The target is a bacterial DUF1825 domain-containing protein: MAFFESEIVQEEARSLFSDYQNLMKLGGDYGKFDREGKKMFIGKMESLMERYKVFMKRFELSEDFQAKMTVEQLKTQLGQFGMTPDQMFEQMNLTLDRMKSQLDDS

The starting binder is a nanobody, numbered sequentially along its chain: QVQLQESGGGLVQPGGSLRLSCAASGFTISDAYMYWVRQAPEKGLEWVSVIVRDGGNTYYADSVKGRFTVSRDNAKNTLYLQMNSLKPEDAAQYYCAKGFGLFLPGVAEVRGQGTQVTVSS

All structures and binding outcomes here are computed predictions, not laboratory measurements.

Q: What does V107N, in the binder's CDR3 loop, do to the starting design?

A: It is computed to be strongly unfavorable. V107 lies against the target's M24, Y30, F41 and M99, a largely hydrophobic group, and with asparagine there the binder cannot be placed with confidence. The two side chains are similar in size, so the likely problem is a polar amide in greasy surroundings. The starting design remains the template, the best design so far, on which each mutant is built.

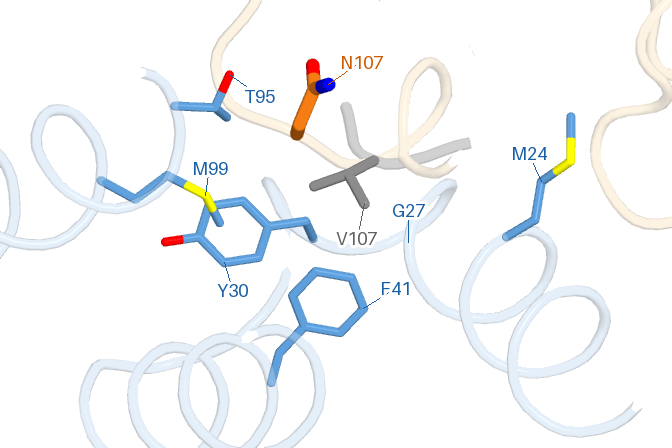
V107N, with the old side chain in gray, the new one in orange, and target residues including M24, Y30, F41 and M99 in blue. Dashes in these pictures mark polar contacts in a single prediction; a bond that most other predictions lack is treated as absent in the text.

Q: How does F100K, also in CDR3, compare with the template?

A: The modelled interaction gets much weaker. F100 rests against the target's Y30, M99 and Q102 and has a backbone hydrogen bond to R98, whereas the mutant has no reliable binding arrangement. Lysine removes the aromatic surface and brings a positive charge near the target's R98, and either could contribute.

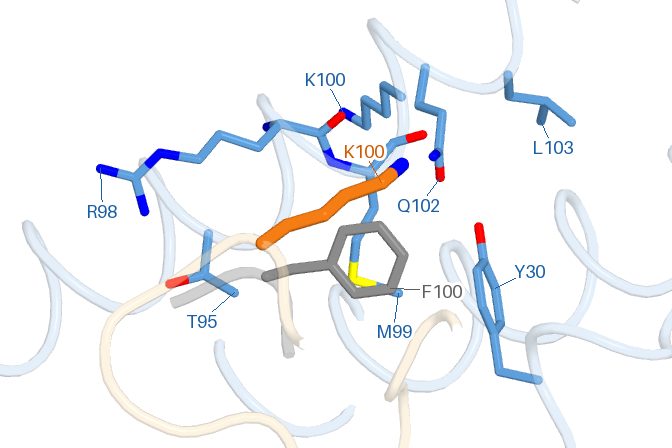
F100K laid onto the template's pose, near target residues Y30, R98, M99 and Q102.

Q: What is the effect of L104E in the same loop?

A: The predicted effect is strongly negative. L104 touches the target's M45, T95 and L96, and the glutamate mutant yields no trustworthy complex. Taking a carboxylate out of water is costly, and these neighbors offer no positive charge to compensate, which probably explains the result.

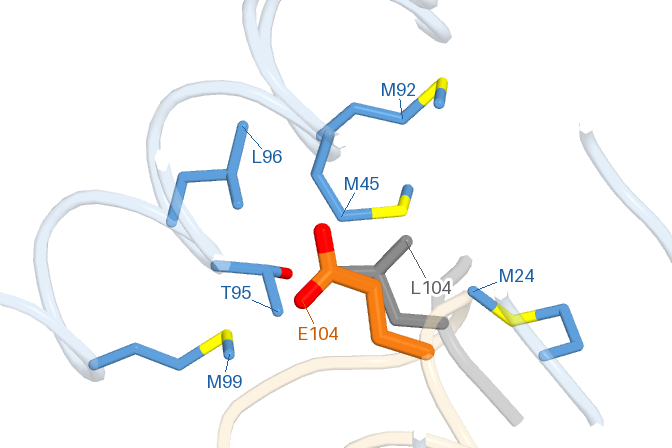
L104E overlaid on the template's pose, with target residues M45, T95 and L96.

Q: How does the CDR3 mutation E109Y fare?

A: It is heavily disfavored by the calculation. E109 forms a hydrogen bond with the target's Q102, and with tyrosine the binder's position becomes uncertain. The loss of that bond, the loss of the charge and the bulk of the ring are all possible causes, and this mutant cannot separate them.

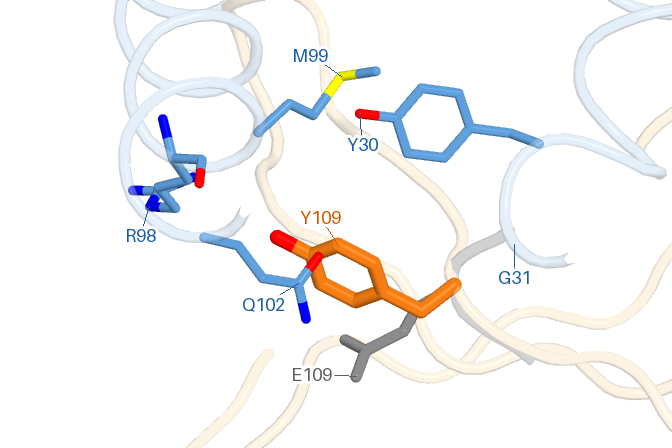
E109Y placed on the template's pose, beside target residues Y30, G31 and Q102.

Q: What happens with P105V, in the middle of CDR3?

A: The modelled interaction becomes far weaker. P105 only grazes the target's Y20 and M24, yet the valine mutant has no dependable placement, so direct contacts explain little. Proline restricts the backbone, and it may hold the loop in a shape that presents its hydrophobic neighbors to the target.

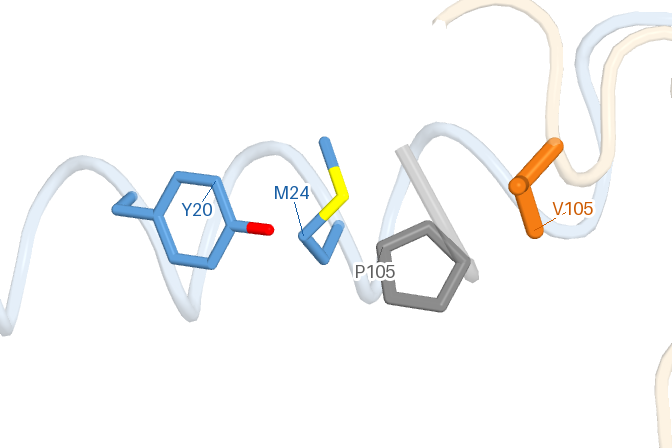
P105V superimposed on the template's pose, with target residues Y20 and M24.

Q: What about F100W, which exchanges one aromatic side chain for another?

A: This mutation is computed to be very unfavorable. The fit of F100 against the target's Y30, M99 and Q102 gives way to a complex too uncertain to interpret. Since lysine also does badly, the site seems to need both the nonpolar character and the dimensions of a phenyl ring.

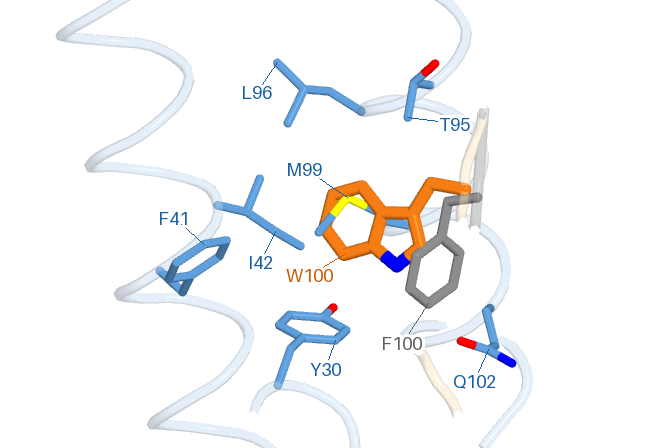
F100W laid onto the template's pose, among target residues Y30, F41, M99 and Q102.

Q: What does F103L do in CDR3?

A: It is strongly favored by the calculation, and this mutant becomes the template. Leucine keeps the phenylalanine's contacts with the target's M83, M88, Q91 and M92, gives up F81, and adds a backbone hydrogen bond to Y20. Nearby, binder P105 settles against target Y20 and M24, and binder L104 reaches target M99 while leaving L96. Binder F100 loses its contact with target Q102, and binder G106 its backbone hydrogen bond with target G28. A smaller, still hydrophobic side chain plausibly lets the loop seat better on this methionine-rich surface.

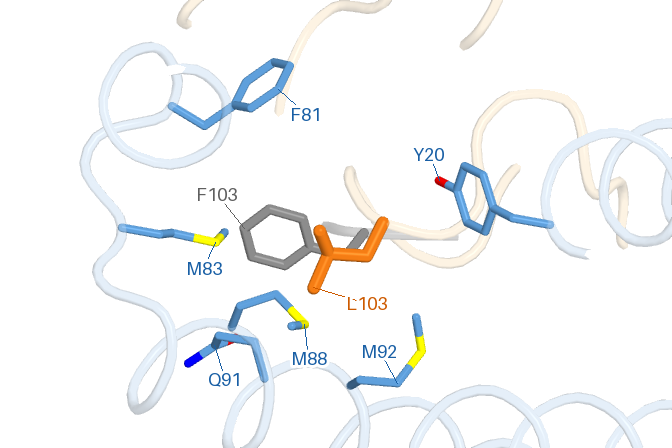
F103L with target residues Y20, F81, M83, M88, Q91 and M92.

Q: With F103L in place, how does P105A perform?

A: Its predicted effect is large and negative. The template's proline fits against the target's Y20 and M24, while alanine only brushes M24. Valine also fares badly at this position, which suggests that proline supplies a particular ring shape and backbone constraint that other small nonpolar residues lack.

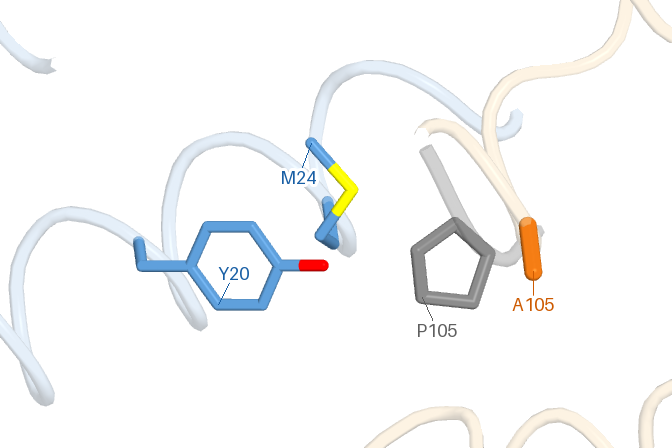
P105A beside target residues Y20 and M24.

Q: What does F100K do on the template carrying F103L?

A: It is again computed to be strongly unfavorable. Here F100 contacts the target's Y30 and M99, and lysine leaves the binder without a well-defined position. The same outcome on both templates supports the idea that this patch needs a nonpolar ring.

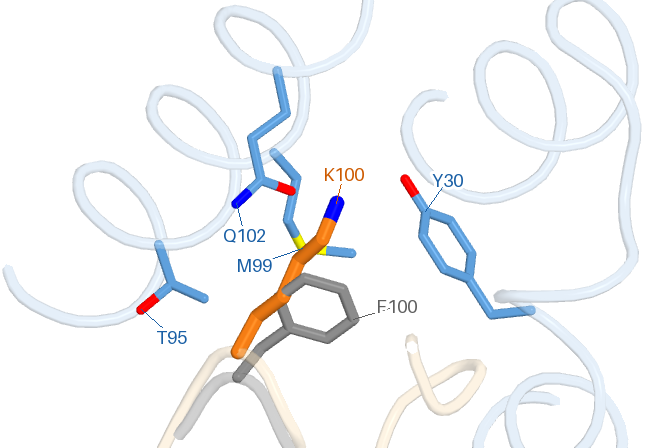
F100K overlaid on the template's pose, with target residues Y30, T95, M99 and Q102.

Q: And E109Y on this template?

A: The modelled interaction again gets much weaker. E109 now only skims the target's G31 and Q102, yet the tyrosine mutant still cannot be placed reliably. Loss of the earlier hydrogen bond therefore cannot explain both results. Charge or size may matter, but the contacts do not settle it.

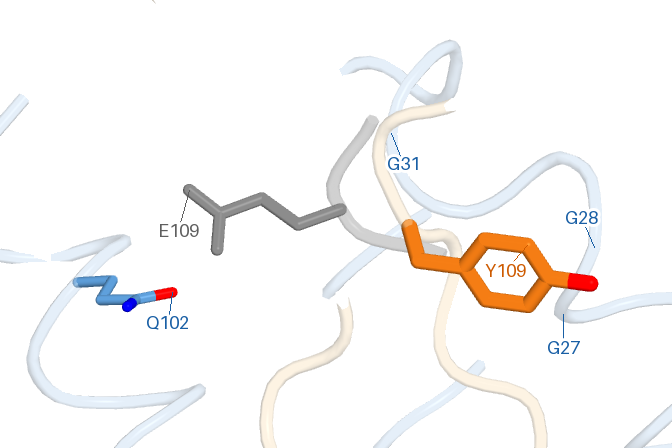
E109Y set onto the template's pose, near target residues G27, G28, G31 and Q102.

Q: How does L103Y compare with the template?

A: The calculation disfavors it by a wide margin. L103 has a backbone hydrogen bond to the target's Y20 and nestles against M83, M88, Q91 and M92, while tyrosine gives no credible complex. It restores the bulk of the original phenylalanine and adds a polar hydroxyl, probably a poor combination for this site.

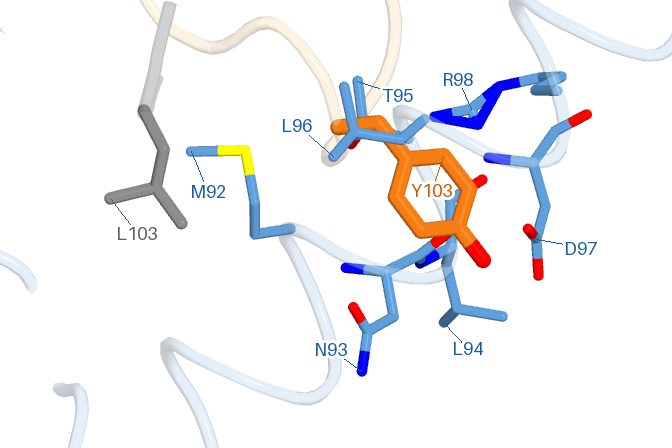
L103Y laid onto the template's pose, with target residues M92 through R98.

Q: What comes of L103V?

A: The predicted effect is sharply negative. The binder's placement is uncertain, so none of leucine's contacts with the target's methionines can be assumed to survive. Valine is hydrophobic too, but it is shorter and branches next to the backbone, so it may fall short of the surface or distort the loop.

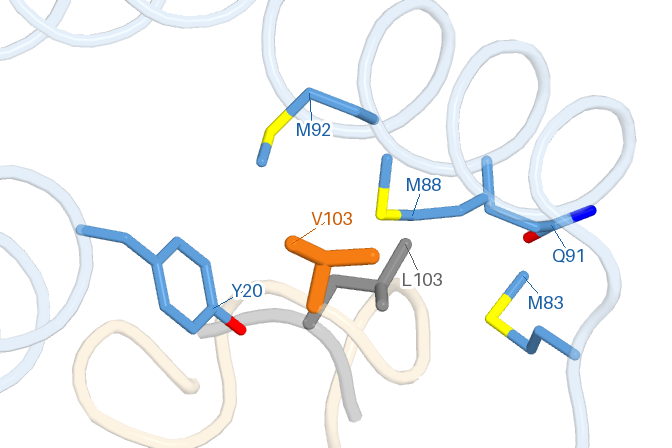
L103V with target residues Y20, M83, M88, Q91 and M92.

Q: And L103G, at the same position?

A: Glycine is computed to be highly unfavorable. It removes the side chain that meets the target's M83, M88, Q91 and M92, frees the backbone, and yields no convincing pose. Taken together, the mutants here suggest a narrow size preference, with leucine between residues that are too small and rings that fit less well.

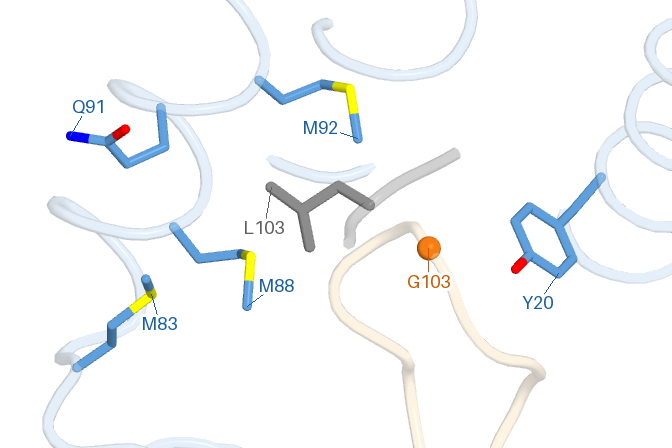
L103G near target residues Y20, M83, M88, Q91 and M92.

Q: What does A108F, further along CDR3, do?

A: It makes the modelled interaction much weaker. Both residues form backbone-to-backbone hydrogen bonds with the target's G27 and G31, and the ring adds no packing of its own. Binder G106 regains its backbone bond with target G28, but binder P105 loses its packing with target Y20, and the framework's R111 loses a salt bridge with target D29. The extra bulk may push the loop out of its preferred seat.

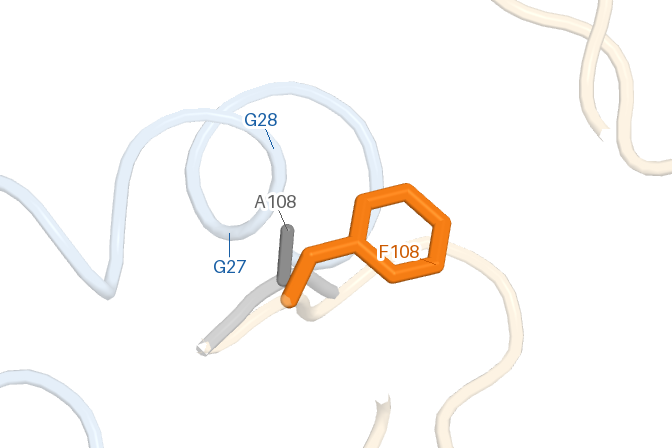
A108F beside target residues G27 and G28.

Q: How does A108N fare?

A: It is disfavored by the calculation, though less than phenylalanine. Asparagine keeps the backbone bonds to the target's G27 and G31 and adds contact with G28, which also bonds to binder G106 again. However, binder L103 draws away from target Q91, and binder P105 from target Y20. Both replacements suggest that a larger residue here costs packing elsewhere in the loop.

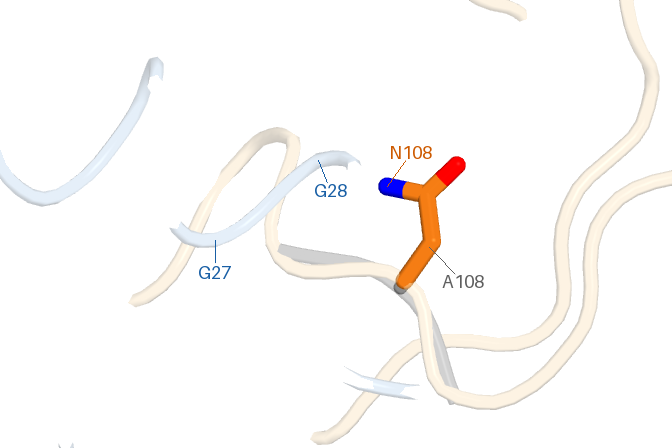
A108N with target residues G27 and G28.

Q: What is the effect of Y59L, in CDR2?

A: The predicted effect is negative. Leucine still touches the target's F81, as tyrosine does, but binder P105 no longer rests against target Y20. An aromatic ring may be the better partner for F81, helping to set the angle at which the whole nanobody meets the target.

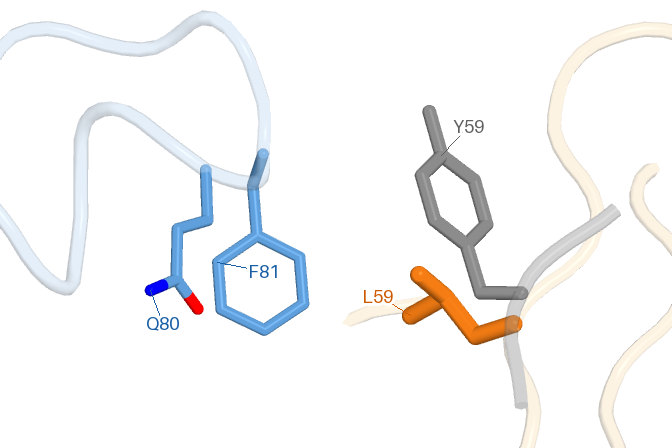
Y59L next to target residues Q80 and F81.

Q: What happens with G106E, in CDR3?

A: It is computed to be strongly unfavorable. G106 makes only glancing contact with the target's G27 and G28, and the glutamate mutant has no secure placement. The loop passes close to a target helix here, so there may be no room for a long, charged side chain, or the turn may need backbone angles that suit glycine.

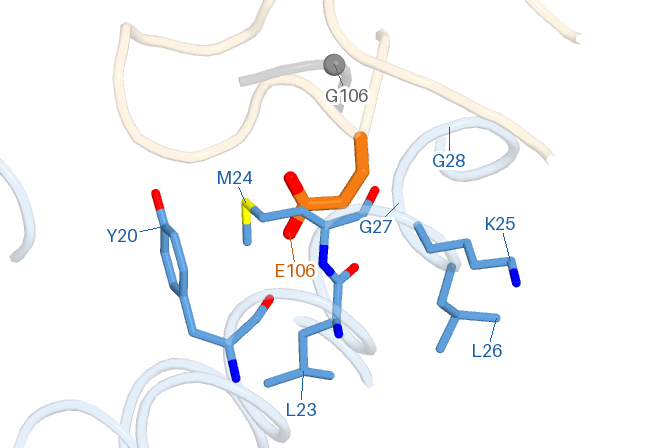
G106E superimposed on the template's pose, near target residues M24, K25, G27 and G28.

Q: How does the CDR2 mutation Y59V compare with the template?

A: The modelled interaction gets weaker. As with leucine, contact with the target's F81 persists while binder P105 loses its hold on target Y20. The shared outcome suggests that simply touching F81 is not enough, and that tyrosine's reach or flat ring matters.

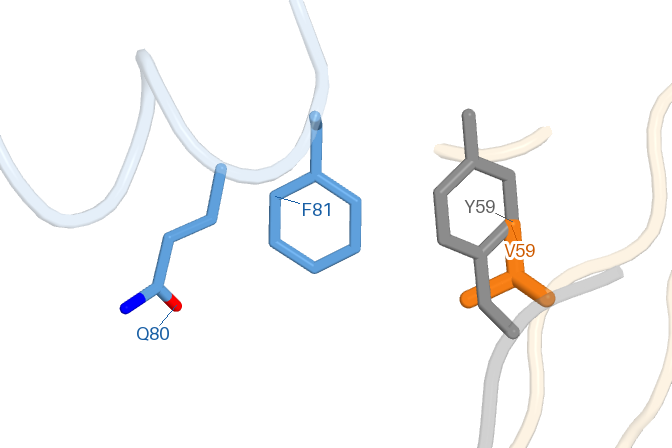
Y59V beside target residues Q80 and F81.

Q: What does L104F do in CDR3?

A: It is computed to be favorable, and it joins F103L in the template. Leucine contacts the target's M24, M45, M92 and M99, whereas phenylalanine keeps M45 and M92 and reaches Y20, L48, M49 and Y52 as the binder shifts position. The framework's L45 now meets target M24, binder Y59 forms a hydrogen bond to the backbone of target F81, and binder F100 gains target F41. In exchange, binder L103, P105 and V107 lose contact with target Q91, M24 and G27, respectively. The larger ring appears to fill a hydrophobic space between helices more fully, which also fits the poor result with glutamate.

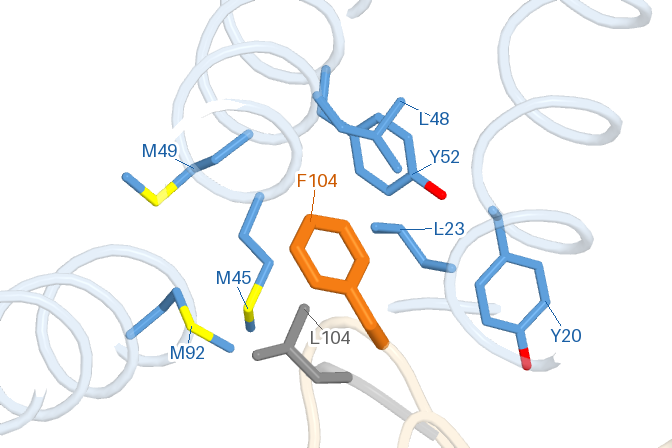
L104F, with the old binder laid onto the new pose, among target residues Y20, M45, L48, M49, Y52 and M92.

Q: Which design is the best overall?

A: It is F103L+L104F, which the calculation favors by a large margin over the start and whose interface is predicted with confidence. Its sequence is: QVQLQESGGGLVQPGGSLRLSCAASGFTISDAYMYWVRQAPEKGLEWVSVIVRDGGNTYYADSVKGRFTVSRDNAKNTLYLQMNSLKPEDAAQYYCAKGFGLLFPGVAEVRGQGTQVTVSS

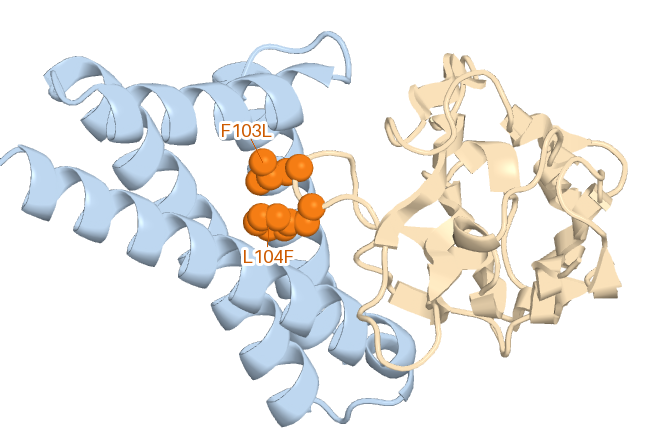
The whole final complex, with the target in pale blue, the binder in pale orange and the side chains changed by F103L+L104F as orange spheres.

Q: What does this target want from a binder?

A: The predictions favor a hydrophobic CDR3 fitted closely to the target's methionine-rich, aromatic helices. On the binder, that means phenylalanine at 100 against target Y30, F41 and M99, leucine at 103 against target M88, F89 and M92, and phenylalanine at 104 reaching target L48, M49 and Y52. Proline at 105 meets target Y20, and valine at 107 covers target L23, M24 and F41.

Around this core, the predictions favor keeping the binder's small G106 and A108, its E109, and its Y59, which joins binder W47 and L102 around the target's F81. They disfavor charged or polar replacements at 100, 104 and 107, the loss of proline at 105, added bulk at 106, 108 or 109, and aliphatic residues at 59. Hydrophobicity alone is not enough in these models: tryptophan at 100 and valine at 103 both do badly, so each side chain also has to match the size and shape of its site.